# Redesigning a minibinder against RsmD

Our target is the 16S rRNA (guanine(966)-N(2))-methyltransferase RsmD from Acidaminococcus.

Target sequence: MRIITGRARGMKLLPPKDYAVRPTSDRVKEALFNIIKDRIAGAVVLDAFGGTGNLALEAWSRGAKKVVLFDKNRESLRLIRFNVEKAKAGADAIIRHTDAIKGIADAKGKGESYDLVFSDPPYDKGLNKALYEALCQHGILRDGGLLVLEHSLLEDPRDYVKEGTEIRTEKYGDTKISLIEWKSL

Starting binder sequence: MYELTKEQIEDLREIFPEMPEDLFERSIKLYKKGTEFGVPAEDMYWNFSLFLAFLMINGASSKISDEDLEKAYIKEIEELIKEDEEENQ

The two are predicted to dock like this:
Amino acid sequence: MRIITGRARGMKLLPPKDYAVRPTSDRVKEALFNIIKDRIAGAVVLDAFGGTGNLALEAWSRGAKKVVLFDKNRESLRLIRFNVEKAKAGADAIIRHTDAIKGIADAKGKGESYDLVFSDPPYDKGLNKALYEALCQHGILRDGGLLVLEHSLLEDPRDYVKEGTEIRTEKYGDTKISLIEWKSL
Amino acid sequence: MYELTKEQIEDLREIFPEMPEDLFERSIKLYKKGTEFGVPAEDMYWNFSLFLAFLMINGASSKISDEDLEKAYIKEIEELIKEDEEENQ
Repeated sequence: MRIITGRARGMKLLPPKDYAVRPTSDRVKEALFNIIKDRIAGAVVLDAFGGTGNLALEAWSRGAKKVVLFDKNRESLRLIRFNVEKAKAGADAIIRHTDAIKGIADAKGKGESYDLVFSDPPYDKGLNKALYEALCQHGILRDGGLLVLEHSLLEDPRDYVKEGTEIRTEKYGDTKISLIEWKSL
Repeated sequence: MYELTKEQIEDLREIFPEMPEDLFERSIKLYKKGTEFGVPAEDMYWNFSLFLAFLMINGASSKISDEDLEKAYIKEIEELIKEDEEENQ
């Protein structure tokens, strides 16, 4: 797993603890960032399931203004801290030890707003649905922003997103990435 | 199980390219100590990679003694086990 483009290009990340379960490949990450390239520069980004910092640090490397990473696992936070320091992201990367849903509620309380939210949770545990509902409830993703969900072939975001929501889904082997255009209510 | 594969060693070298070669080689020799301190076999590689990260974050150099390097590894194992126990409570 490497940073592909930008300020930290070529940096190899520490692998996640369960890397035997298929992590997002560099090809999948490259394809995603090609699709969203016009959303990155100057963006305020949330990575709700930070893991290794893979997606957030790629966004930062490509010119995101600020990235915030949530993770509830202390072991994952060690990986994230190391990768953030190695990338030299400095104050542009903020790491929070929190559950993602609690983290979204707390971000609302702090008056925070985001242009882009990544969600790459453990598959098939309802976590993308829970995250979507928390974003609807707390309104921290800006109108016209983008929600990016990574999920299995078994999950369909249309089962839980609001009717009429603009969704683009890309399939990469056993992985789907769904891009949701955000409209505030 | 008790030894890093050639592929794993190359992978770690790519992750930590700035680590001095002698420090890296001396650290590799400590890998199997993880089993002596109760690290499950499936966690050995990951725990060891966090130890190398700890060394680099703290600016470890080739001048660290073998004794201090081993103490640092044991300390990292103990911290990771403690954190794992707290998360599973």

Every structure and every effect on binding described here is a computational prediction, not a measurement.

## Phe16Ile

We begin in a binder loop, trading the ring of Phe16 for a branched isoleucine. The starting design has no reliable placement on the target, so we cannot say what Phe16 touches. The variant ranks lower. Its own placement is also uncertain, leaving no contacts to explain the drop, and the starting design remains our baseline.

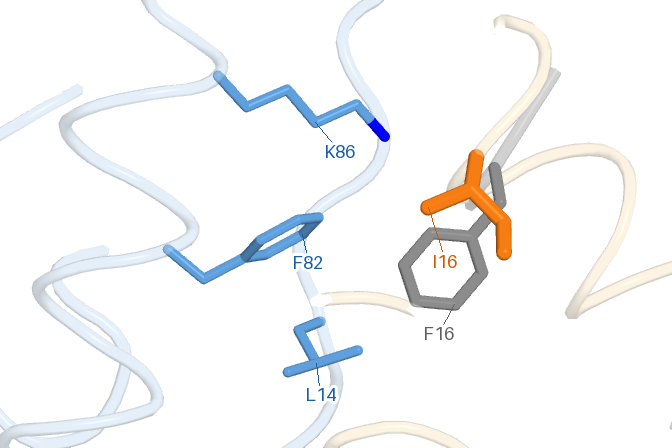
Phe16Ile near target Leu14, Phe82 and Lys86, with the old side chain gray, the new one orange and target residues blue. Dashes in these pictures mark polar contacts in a single prediction; some don't hold up in repeat predictions, and the text doesn't count them.

## Phe16Tyr

At the same position, still without known partners, suppose we keep the ring and add a hydroxyl. Predicted affinity falls. Again no dependable complex emerges, so we learn only that phenylalanine is preferred over both replacements.

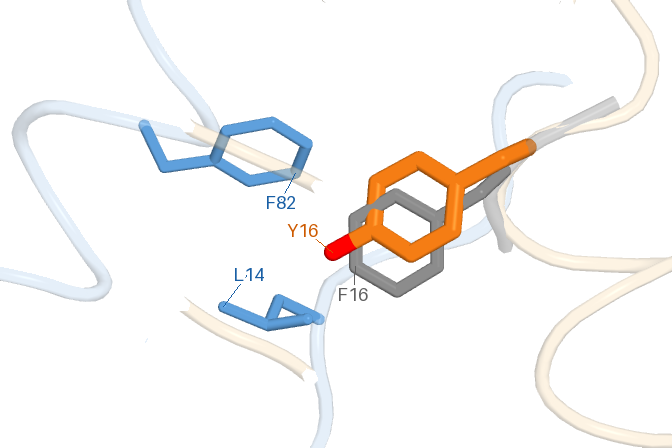
Phe16Tyr beside target Leu14 and Phe82.

## Glu83Ile+Glu87Asp

In the binder's fourth helix, two glutamates with no assignable contacts become isoleucine and aspartate. Computed binding goes up, and this variant becomes the baseline.

Now we have an interface to read. Ile83 rests against target Arg74 and Glu75, while Asp87 hydrogen-bonds to the backbone of that arginine. Charged residues have carbon-rich stems, which plausibly suit isoleucine, but we cannot divide the credit between the changes.

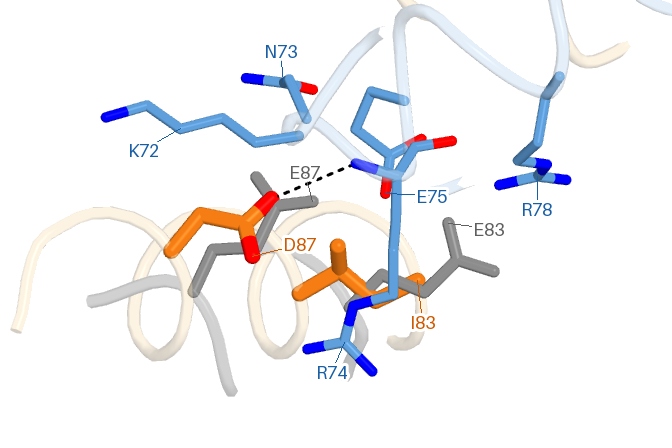
Glu83Ile+Glu87Asp with target Asn73, Arg74, Glu75 and Arg78.

## Ile57Val

Binder Ile57, in the third helix, lies against target Phe82, and valine shortens it by one carbon. The ranking hardly moves. Valine still reaches the ring, which suggests that the extra carbon matters little here. The baseline keeps isoleucine.

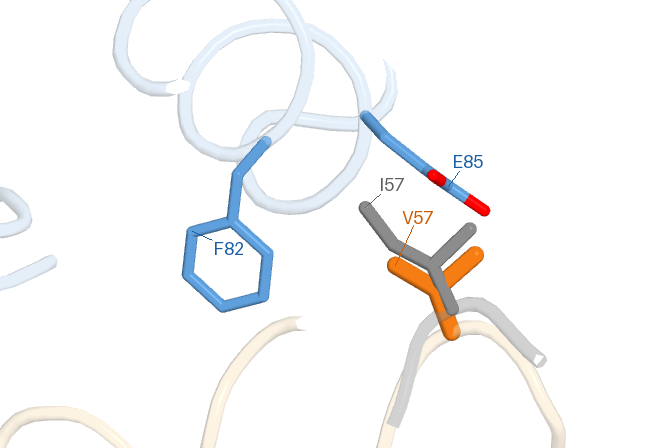
Ile57Val next to target Phe82 and Glu85.

## Trp46Phe+Asp87Asn

Trp46, in the binder's third helix, touches target Pro16, Lys17, Glu75 and Leu79, while binder Asp87 bonds to the backbone of target Arg74. We shrink the first and neutralize the second. Predicted affinity stays about level, and neither change is kept.

Phe46 meets the same partners, whereas Asn87 only grazes target Asn73. A smaller ring seems sufficient, although opposing effects of the two changes could be cancelling.

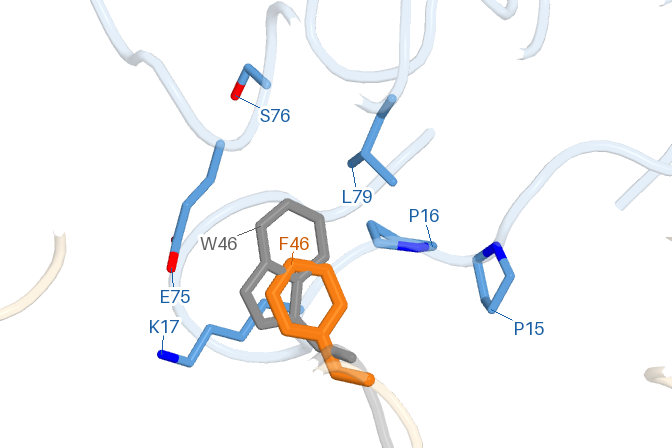
Trp46Phe among target Pro16, Lys17, Glu75 and Leu79.

## Pro17Asp

Back in the binder's loop, Pro17 just brushes target Lys86. With aspartate there, the design ranks higher, and we carry the change forward.

Asp17 forms a salt bridge with that lysine, and its neighbors engage too: binder Glu14 meets target Lys12, Ile15 meets target Phe82, and Glu18 pairs with target Lys88. Meanwhile, binder Tyr45 and Ser49 leave target Pro15, and Asp84 loses its bridge to target Lys17. The gain probably reflects both the new charge pair and a loop that settles differently without proline.

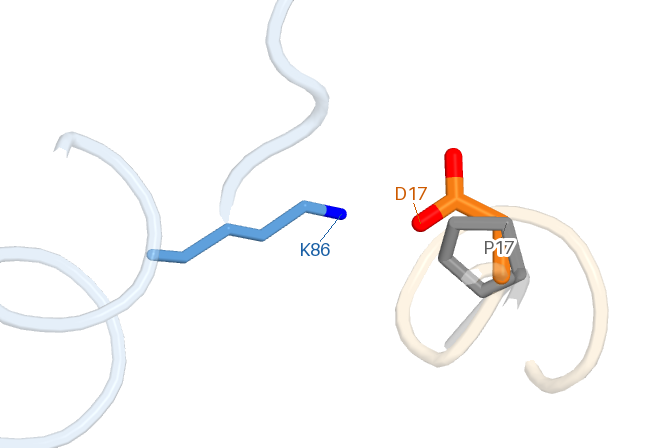
Pro17Asp alongside target Lys86.

## Asp43Tyr

Asp43, in the binder's third helix, makes a salt bridge with target Lys17. What happens with an aromatic ring in its place? Computed binding is essentially unchanged. Tyr43 leans on the lysine, and binder Asp84 regains its bridge to it, perhaps making up for the lost charge. We stay with Asp43.

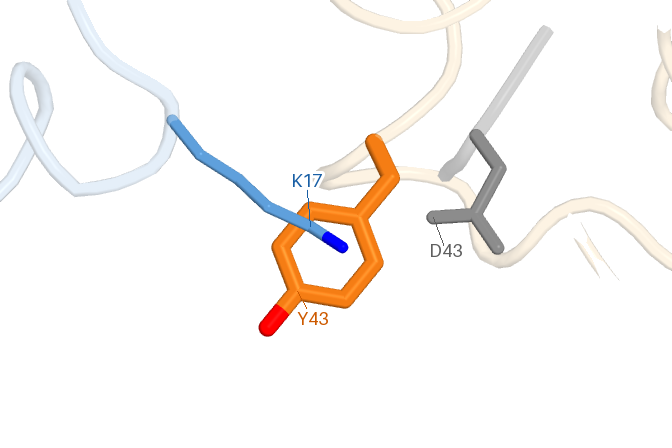
Asp43Tyr beside target Lys17.

## Glu14Asn+Leu80Tyr

Glu14, in the binder's first helix, pairs with target Arg2 and Lys12 and lies along the lysine. Leu80, in the fourth, touches target Arg78. When they become asparagine and tyrosine, predicted affinity falls sharply.

The binder no longer has a reliable placement. Lost charge pairing, crowding by the larger ring, or both could be responsible, and we keep neither change.

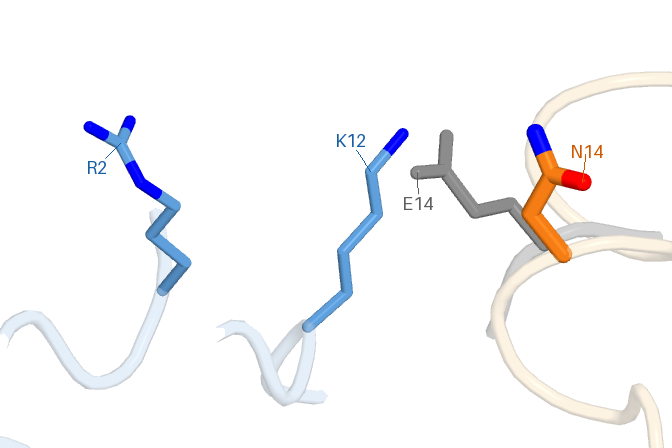
Glu14Asn with target Arg2 and Lys12.

## Ile15Glu

Also in the first helix, binder Ile15 nestles against target Lys12, Leu14 and Phe82, and its backbone hydrogen-bonds to target Lys86. The glutamate variant ranks far lower and gives no trustworthy complex. Despite the nearby lysines, this spot is largely hydrophobic, so the likely problem is the cost of burying a charge.

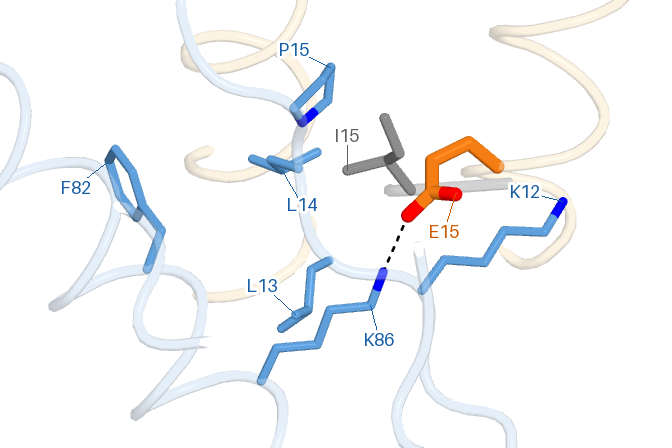
Ile15Glu amid target Lys12, Leu14, Phe82 and Lys86.

## Ala53Phe

Ala53, in the binder's third helix, sets its methyl group against target Phe82. We replace it with phenylalanine, and computed binding goes down steeply. With no convincing arrangement to inspect, we can only infer that the helix sits too close to the target to admit a ring.

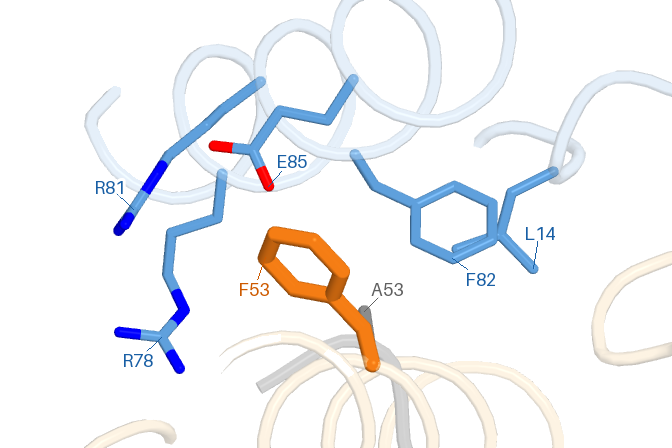
Ala53Phe near target Leu14, Arg78, Arg81, Phe82 and Glu85.

## Ile15Phe

We return to binder Ile15 and its target partners Lys12, Leu14 and Phe82, this time with a larger hydrophobic residue. The variant ranks lower, so isoleucine stays.

Phe15 keeps the backbone bond to target Lys86 and spreads along the target loop from Lys12 to Pro15, but it no longer touches Phe82. Shape seems to matter as well as hydrophobicity, since isoleucine reaches both that loop and the helix carrying Phe82.

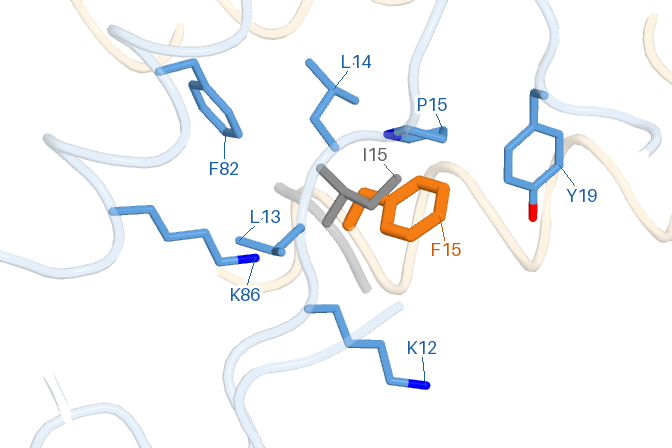
Ile15Phe with target Lys12, Leu13, Leu14, Pro15 and Phe82.

## Asp11Glu

Asp11, in the binder's first helix, forms a salt bridge with target Lys12. Glutamate keeps the charge and adds one carbon. Predicted affinity falls a long way, and the binder's position becomes uncertain. The bridge may depend on an exact reach, but the contacts do not explain so large a loss.

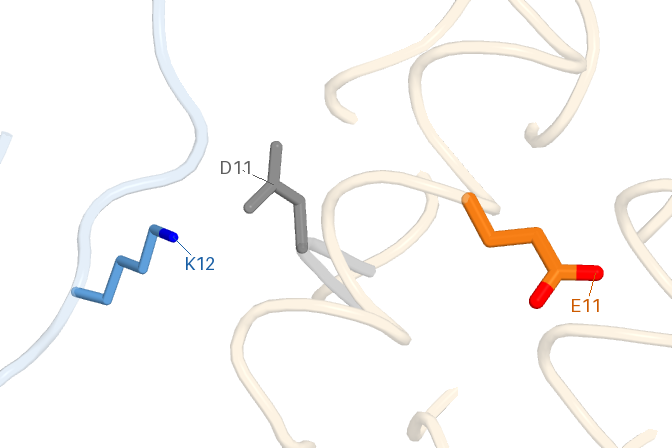
Asp11Glu near target Lys12, with the variant overlaid on the baseline's pose.

## Asp43Glu

Now we make the same extension at binder Asp43, the partner of target Lys17. The ranking is about the same, and the baseline stands. Glu43 preserves the salt bridge and also lies along the lysine. Together with the tyrosine result, this suggests a tolerant position facing a flexible side chain.

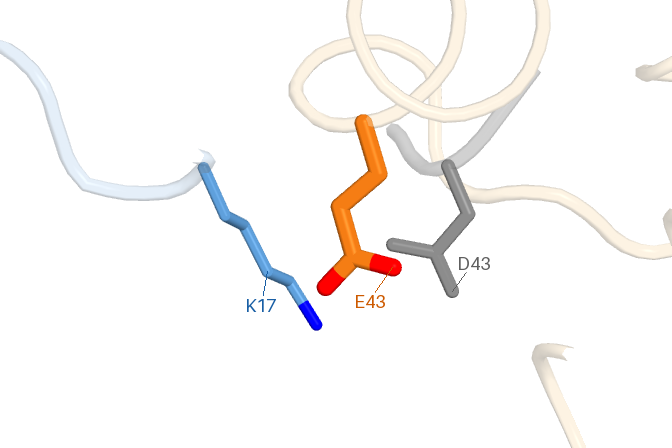
Asp43Glu next to target Lys17.

## Glu14Phe+Phe16Pro

Here phenylalanine replaces binder Glu14, which pairs with target Arg2 and Lys12, and proline replaces binder Phe16, which covers target Leu14 and Phe82. Computed binding goes down heavily, leaving no dependable complex. The variant removes an acid, takes the ring out of the loop and constrains the backbone, and any of these could contribute.

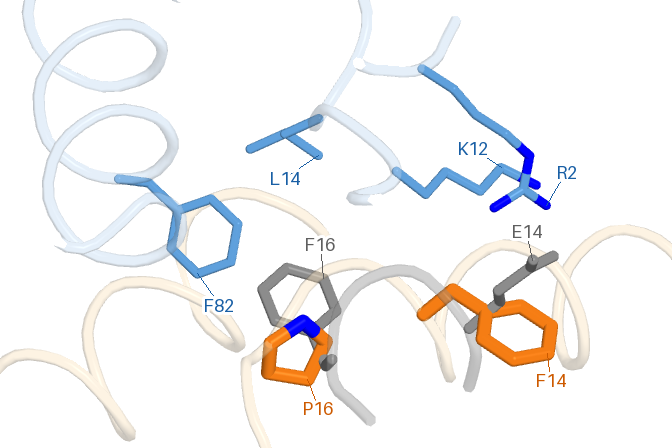
Glu14Phe+Phe16Pro superimposed on the baseline's pose, with target Arg2, Lys12, Leu14 and Phe82.

## Trp46His

In the current baseline, binder Trp46 touches target Pro16 and Lys17. We substitute histidine, a smaller and more polar ring. This variant ranks far higher and becomes the baseline.

His46 keeps both contacts, reaches target Leu79 and hydrogen-bonds to target Glu75. Elsewhere, binder Leu50 meets that glutamate, Ile57 meets target Glu85, and binder Glu79 takes over from Asp87 in a salt bridge with target Arg74. Phenylalanine brought no gain earlier, albeit alongside another change, so the likely advantage is a compact ring that also offers a well-placed hydrogen bond.

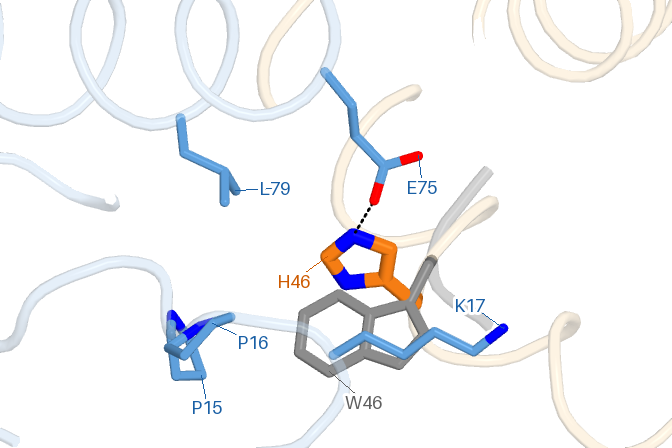
Trp46His among target Pro16, Lys17, Glu75 and Leu79.

## Glu76Gly+Ile83Arg

In the binder's fourth helix, Glu76 pairs with target Arg78, and Ile83 lies across target Arg74, Glu75 and Arg78. With glycine and arginine in their places, predicted affinity falls markedly.

Gly76 makes no lasting contact, and Arg83 brings a positive charge close to target Arg78. Binder Ile57, Glu79 and Leu80 also lose their contacts with target Arg81, Arg74 and Arg78, respectively. Repulsion, lost salt bridges and a helix loosened by glycine are all plausible causes that we cannot separate.

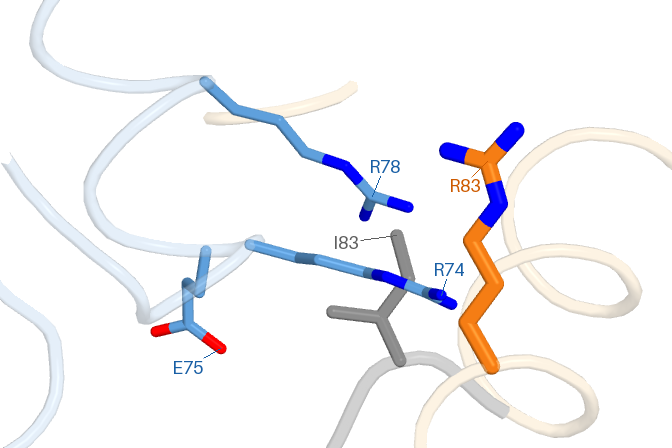
Ile83Arg with target Arg74, Glu75 and Arg78.

## Asp11Tyr+Ala53Trp

Large aromatics now replace binder Asp11, which bridges to target Lys12, and binder Ala53, which touches target Phe82. The result ranks much lower and cannot be placed reliably. Each position has already resisted a larger residue, so either change, or both, could account for this.

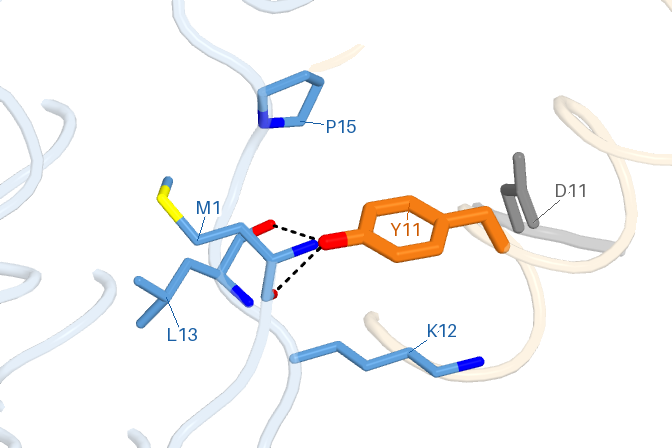
Asp11Tyr near target Met1, Lys12, Leu13 and Pro15.

## His46Tyr

Binder His46 sits against target Pro16, Lys17 and Leu79 and bonds to target Glu75. Tyrosine offers a longer ring system with its own hydrogen-bonding group. Computed binding goes down, and we keep histidine.

Tyr46 touches the same residues but makes no hydrogen bond to Glu75. Binder Ile83 loses contact with target Glu75 and Arg78, and the bridge to target Arg74 passes from binder Glu79 back to Asp87. This supports the idea that histidine's size and bonding geometry suit the site.

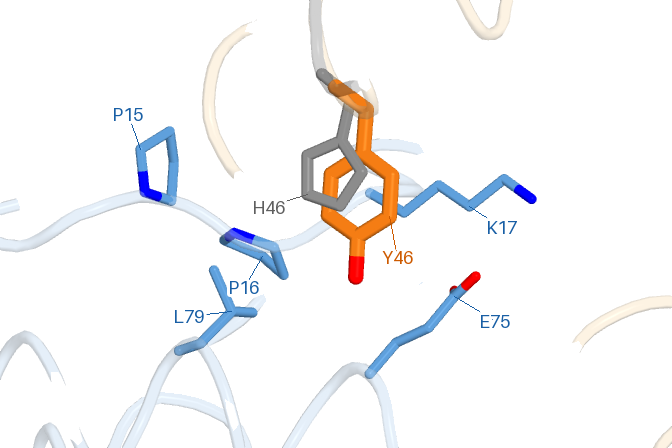
His46Tyr amid target Pro16, Lys17, Glu75 and Leu79.

## Pro17Asp+Trp46His+Glu83Ile+Glu87Asp

The best design carries these four changes. It ranks far higher than the start and has a confidently predicted interface.

Final binder sequence: MYELTKEQIEDLREIFDEMPEDLFERSIKLYKKGTEFGVPAEDMYHNFSLFLAFLMINGASSKISDEDLEKAYIKEIEELIKIDEEDNQ

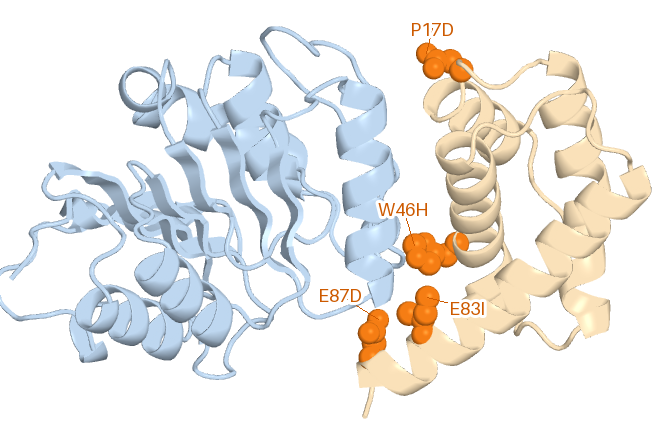
The whole final complex, with the target pale blue, the binder pale orange and side chains that differ from the start as orange spheres.

So what does this target want? The predictions favor a closely fitted hydrophobic center around target Phe82, supplied by binder Ile15, Phe16, Ala53, Met56 and Ile57, with the first two also covering target Leu14. Among the residues tried, isoleucine does best at 15, phenylalanine at 16 and small alanine at 53, while 57 also accepts valine. At binder position 46, they favor histidine, which combines packing with a hydrogen bond to target Glu75.

Around that center, they favor acids facing the target's positive charges. Binder Asp11 and Glu14 pair with target Lys12, Asp17 with target Lys86, and Glu18 with target Lys88. On the fourth helix, binder Glu76 meets target Arg78, and Glu79 and Glu86 meet target Arg74. Binder Leu80 and Ile83 add nonpolar packing in this arginine-rich patch, and Asp87 bonds to the target backbone. Binder position 43 is more forgiving, accepting either acid or tyrosine.

The predictions weigh against a charge or a ring at binder position 15, bulk at 53, and even a slightly longer acid at 11. On the less certain evidence of paired changes, they also favor keeping the acids at 14 and 76 and avoiding a positive charge at 83.